The starting design is a nanobody that sits against a mostly helical face of its target, a DNA-binding XRE family transcriptional regulator from Verrucomicrobiaceae. All structures and binding outcomes here come from computation, not measurement.

Target sequence: MERALVLILKRERERVGISATKLAEQIGISRTTITHLENDDARPTFWVLRKIAAGLKVDISECVVEALEAEVKAKPNKKR

Starting nanobody: QVQLVETGGGLVQPGGSLKLSCAASGSISSFRSLGWYRQAPGKQRELVATMLGDDPYISEDSVKGRFTISRDNAKNTVYLQMNSLKPEDTAVYYCNARKGIRRSDEYWGQGTQVTVSS

The predicted pose of the binder on its target:
């Protein structure tokens, strides 16, 4: 679920056309933090994910819902 | 439901300027993002510039310093000022708006042709 959430946020960053460097500047974290989590080189904290979502002006709860929906499709027998 | 209408396209000589406008039928003050894409013949549509909230971003290095994006919430309009135009800027320019992350939260205009030719 956390990897799916990272990929959704990466997609939303790309949809805006903002670089990892510029996003990092806007939200006050290092560029390396963003690039490492996007490249699956580090596990994200929820604090970092919240900062990224806020910087991209997306509702993180909508991103979580999408990530959970993707997980259900990958395991069609699983319910709630 | 949001309708977007682009105006301001046309034919211009190299080195010239154009200002594109995108008027929205609803308030744009609550939109997550407003932006401009372009598509040249035989090429994929590409992002040119975005207003994320009130913050502008220019996506293409080849247009940095030449293009500026802005918004006027009172007029429900987003603008793309294009200076020092080159033949490579020839494309259909599309206005895009997003309220959220879902496909149903995305809106497109019909496009306006920009042609830069001698």
């Amino acid at each position: 679920m956390e990897r799916a959430l990272v990929l959704i946020l990466k997609r939303e960053r790309e949809r805006v056309g903002i670089s990892a460097t510029k996003l990092a500047e806007q939200i006050g974290i290092s560029r390396t933090t963003i690039t490492h989590l996007e490249n699956d080189d580090a596990r994200p904290t929820f604090w970092v994910l919240r900062k990224i979502a806020a910087g991209l002006k997306v509702d993180i709860s909508e991103c979580v819902v999408e990530a959970l929906e993707a997980e259900v499709k990958a395991k069609p027998n699983k319910k709630r | 439901q949001v309708q977007l209408v682009e105006t301001g396209g046309g034919l211009v000589q190299p080195g010239g300027s154009l200002k594109l406008s995108c008027a929205a039928s609803g308030s744009i003050s609550s939109f997550r993002s407003l932006g401009w894409y372009r598509q040249a013949p035989g090429k994929q549509r590409e992002l040119v510039a975005t207003m994320l909230g009130d913050d502008p971003y220019i996506s293409e290095d080849s247009v940095k310093g030449r293009f500026t994006i802005s918004r006027d919430n009172a007029k429900n309009t987003v603008y793309l000022q294009m200076n020092s135009l080159k033949p490579e800027d020839t494309a259909v320019y599309y206005c895009n708006a997003r309220k959220g992350i879902r496909r149903s939260d995305e809106y497109w205009g019909q496009g306006t042709q920009v042609t830069v030719s001698s």

Numbering runs sequentially along each chain, not by an antibody scheme. In CDR1, R32 forms a salt bridge with target E12. In CDR2, T50, L52 and Y57 gather around target V16. In CDR3, R98 lies against target R15, and I101 rests on target E12, V58, E62 and C63. Each mutant is compared with its parent, the best design so far.

## Mutant 1

What does S33I+R98Y+E106D do? It is predicted to boost binding, and the mutant becomes the parent. Y98 removes a positive charge beside target R15 and hydrogen-bonds to target E12, while D106 gains a salt bridge to R15. I33 packs against target R15 and V16, where serine made no lasting contact. Better charge matching and packing probably outweigh the backbone hydrogen bonds lost at binder R32 and I101.

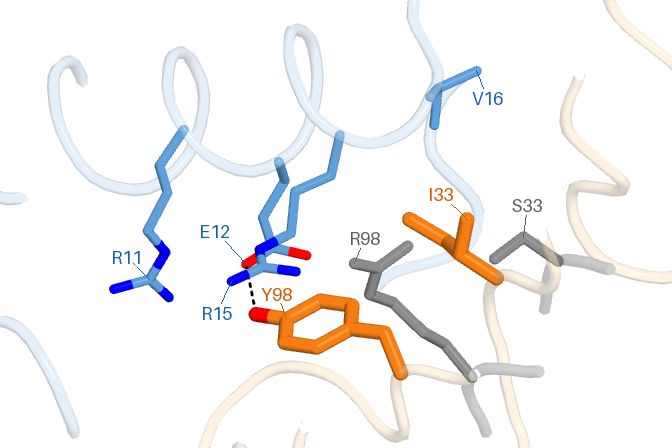
R98Y and S33I near target E12, R15 and V16, with old side chains gray, new ones orange and target residues blue. The close-ups each come from a single predicted structure, whose polar contacts are dashed; a bond that most other predictions lack is treated as absent in the text.

## Mutant 2

How does R32S+G100N+I101L fare? It is far inferior by the score, with no reliable placement on the target. Serine cannot reproduce R32's salt bridge to target E12, a possible cause, though the CDR3 substitutions may also matter.

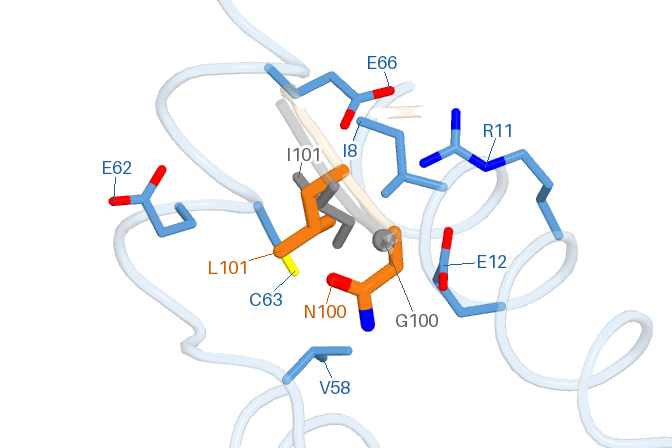
I101L and G100N near target E12, V58, E62 and C63.

## Mutant 3

What follows from R32W+R102D+D106S? The modelled interaction gets much weaker, and the pose is uncertain. The original residues formed salt bridges with target E12, E69 and R15, respectively. None of the replacements can do so, and D102 would face an acidic patch.

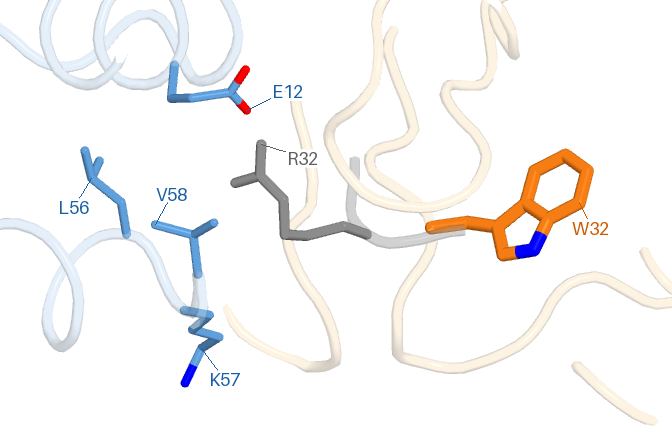
R32W, laid onto the parent's pose, near target E12, L56, K57 and V58.

## Mutant 4

Does T50S+L52I+Y98H help? No, it is predicted to diminish binding sharply. S50 keeps the hydrogen bond to target V16's backbone but loses the packing, while I52 keeps leucine's partners. H98 loses hold of target E12, and the salt bridges of binder R102 and D106 disappear. These losses probably add up.

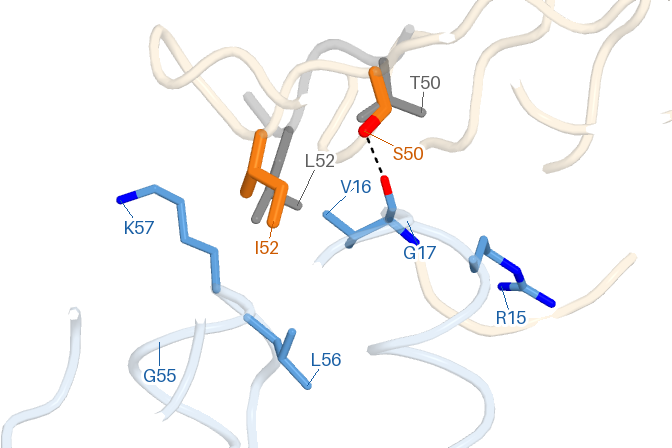
L52I and T50S near target V16, L56 and K57.

## Mutant 5

What about L52E+Y57F? By the score it is far inferior, and no dependable pose emerges. Glutamate puts a charge where leucine covered target V16 and L56, which is likely costly. Phenylalanine lacks the hydroxyl for the parent's hydrogen bond to target Q26.

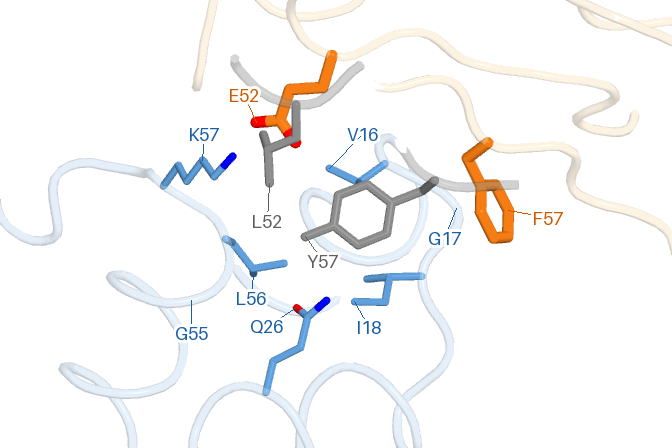
L52E and Y57F near target V16, I18, Q26 and L56.

## Mutant 6

Where does I33F+D55Q+D106Q lead? To a much weaker modelled interaction, with no trustworthy pose. Neutral glutamines cannot replace the aspartates' salt bridges to target K57 and R15, and F33 may be too bulky beside target V16.

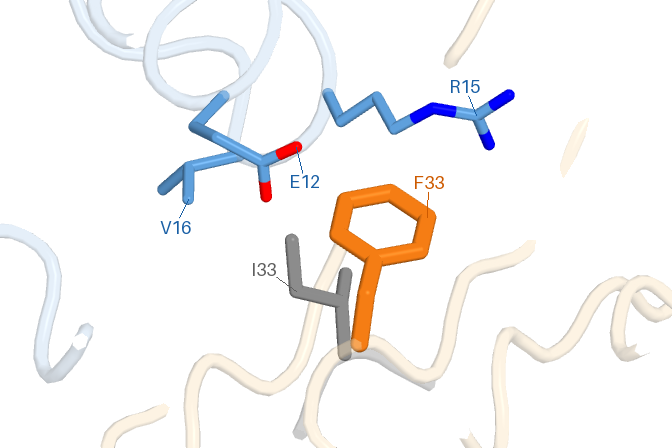
I33F, laid onto the parent's pose, near target E12, R15 and V16.

## Mutant 7

How does G53A+G100L+I101L compare? It is inferior by the score. A53 adds packing against target K57, L100 finds no steady partner, and L101 loses isoleucine's contact with target E66. Leucine may fit less well, or the loops may need their glycines' flexibility.

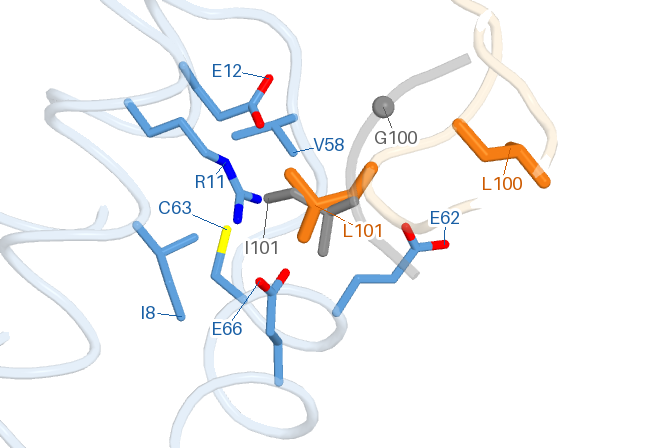
I101L and G100L near target V58, E62, C63 and E66.

## Mutant 8

What is the effect of Y98R+I101V+D106E? Predicted binding diminishes greatly, and the nanobody's position is unresolved. Arginine gives up tyrosine's contacts with target E12 and R15 and probably brings back repulsion with R15. The other substitutions cannot be judged separately.

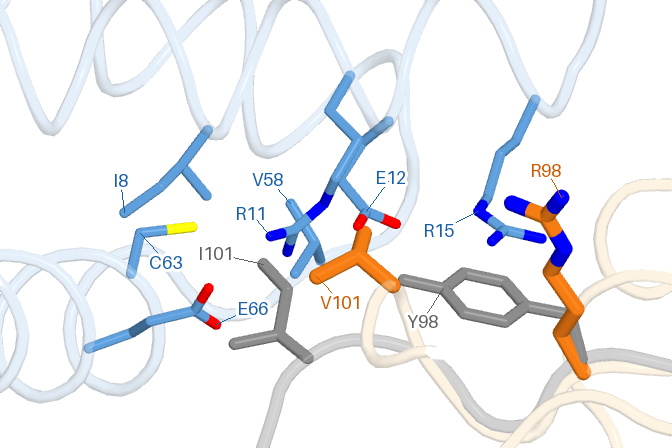
I101V and Y98R, laid onto the parent's pose, near target E12, R15 and V58.

## Mutant 9

Is N96I+Y98N an improvement? No, the modelled interaction weakens. I96 loses asparagine's faint contact with target R15. N98 only grazes R15 and leaves target E12, suggesting it is too small to stand in for the ring. Binder R102's salt bridge to target E69 also goes.

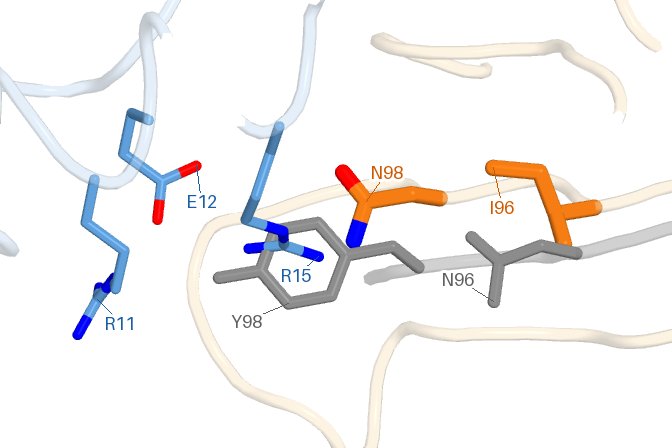
Y98N and N96I near target R11, E12 and R15.

## Mutant 10

What happens with L52V+Y98K? The mutant is far inferior by the score and cannot be placed with confidence. Valine may fall short of leucine's reach to target V16, L56 and K57, while lysine would put a positive charge beside target R15.

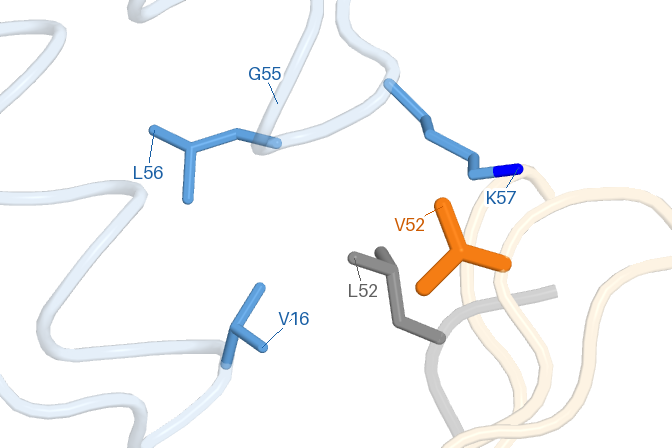
L52V near target V16, L56 and K57.

## Mutant 11

How does Y57R+I101V+D106Q turn out? It is predicted to diminish binding. R57 still touches target I18 but loses V16 and Q26. Q106 drops the salt bridge to target R15, and binder Y98 loses target E12. V101 trades packing on target C63 and E66 for backbone hydrogen bonds to target R11 and R15, apparently too little to offset the losses.

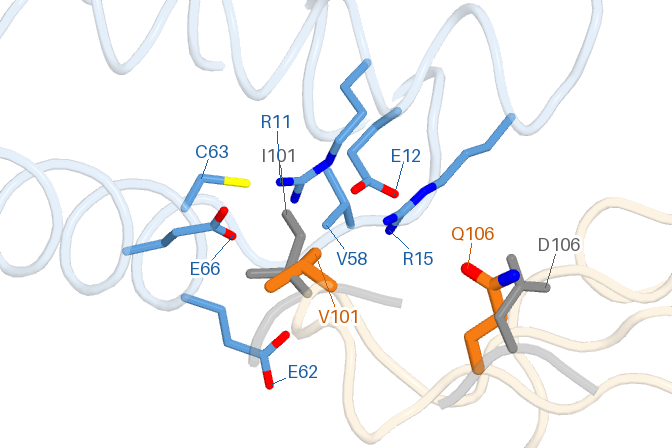
I101V and D106Q near target R11, E12, R15 and V58.

## Mutant 12

What comes of T50N+Y57K+I101L? The modelled interaction gets weaker. N50 adds a hydrogen bond to target R15's backbone but stops packing on target V16. K57 in the binder loses target I18 and Q26, and L101 loses target E62, C63 and E66. Packing seems to matter more than the added hydrogen bonding.

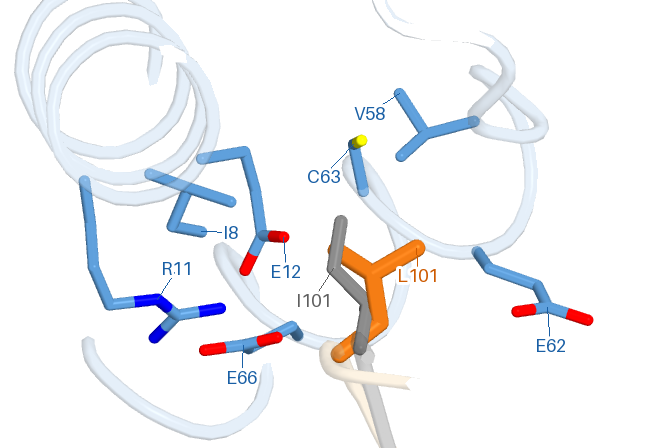
I101L near target E12, V58, E62 and C63.

## Mutant 13

What does I101V+S104G bring? The mutant is superior by the score and becomes the parent. V101 keeps all of isoleucine's partners, and binder R102 gains packing against target E66. Neither serine nor glycine at 104 makes steady contact. The loop may settle more comfortably, but the contacts do not reveal which substitution helps.

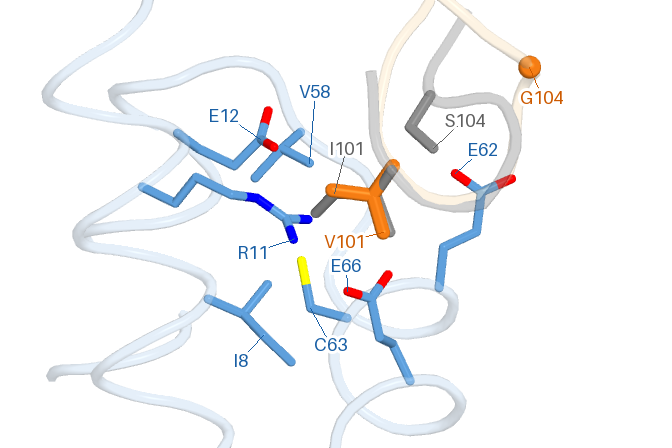
I101V and S104G near target V58, E62, C63 and E66.

## Mutant 14

How does Y98S+D106Y perform? Binding is predicted to diminish steeply. S98 loses target E12 and R15. Y106 packs against R15 and hydrogen-bonds to it, but gives up the salt bridge. Binder D55 and V101 also lose contacts, so a ring at 106 seems a poor substitute for one at 98.

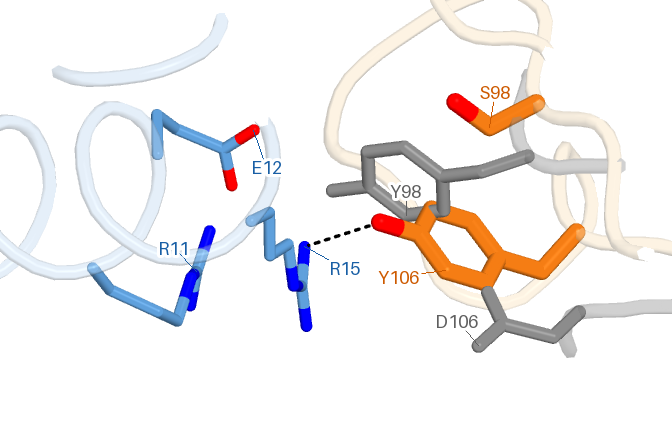
Y98S and D106Y near target R11, E12 and R15.

## Mutant 15

What results from Y98R+V101F+D106E? The modelled interaction becomes far weaker. R98 sets like charges together at target R15, and E106, though still acidic, makes no steady salt bridge. F101 loses target V58, and its bulk may explain why binder R102 stops packing on target E62, V65 and E66.

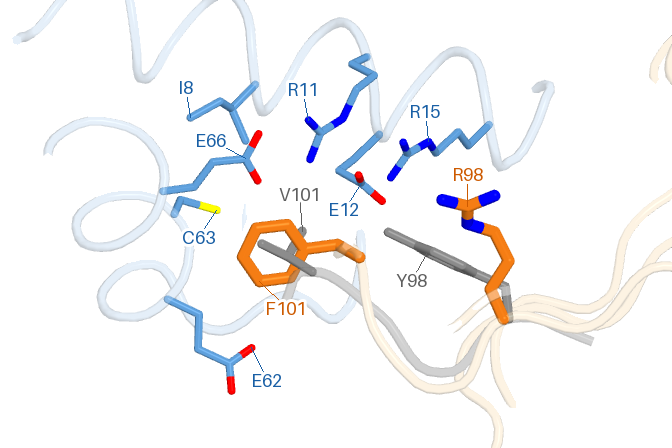
V101F and Y98R near target E12, R15, E62 and E66.

## Mutant 16

Does L52I+Y98P change the picture? It is far inferior by the score, with no convincing pose. Proline cannot supply tyrosine's hydrogen bond to target E12 and may distort CDR3. Isoleucine's branching may also fit less well against target V16 and L56.

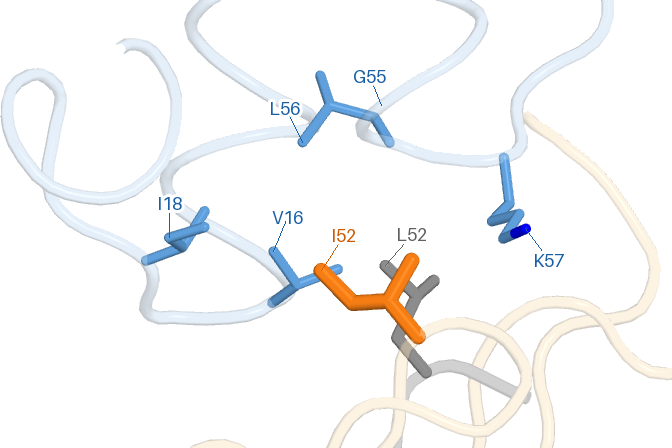
L52I near target V16, L56 and K57.

## What the target wants

Mutant 13 is the best design overall, carrying S33I+R98Y+I101V+S104G+E106D. It is far superior to the start by the score, and its predicted interface is confident.

Final nanobody: QVQLVETGGGLVQPGGSLKLSCAASGSISSFRILGWYRQAPGKQRELVATMLGDDPYISEDSVKGRFTISRDNAKNTVYLQMNSLKPEDTAVYYCNAYKGVRRGDDYWGQGTQVTVSS

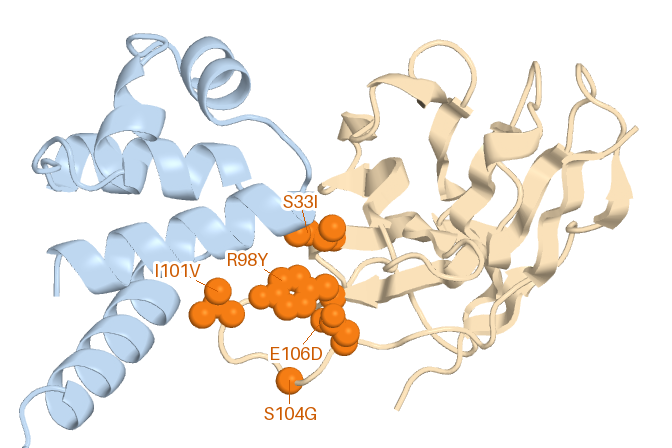
The final complex, with the target pale blue, the binder pale orange and side chains that differ from the start as orange spheres.

The predictions favor tyrosine at binder position 98, spanning target E12 and R15, with a short acid, D106, pairing with R15. They favor close packing around target V16 from I33, T50, L52 and Y57, with T50 and Y57 also supplying hydrogen bonds. At 101, a compact beta-branched side chain, valine or isoleucine, suits the patch around target V58 and C63. Opposite charges complete the interface: binder R32 with target E12, D55 with K57, R102 with E69 and R103 with E62.

The predictions disfavor a positive or small residue at 98, leucine or phenylalanine at 101, reduced packing around target V16, and lost salt bridges. Every mutant combines substitutions, so these preferences are inferred from patterns and not isolated one by one.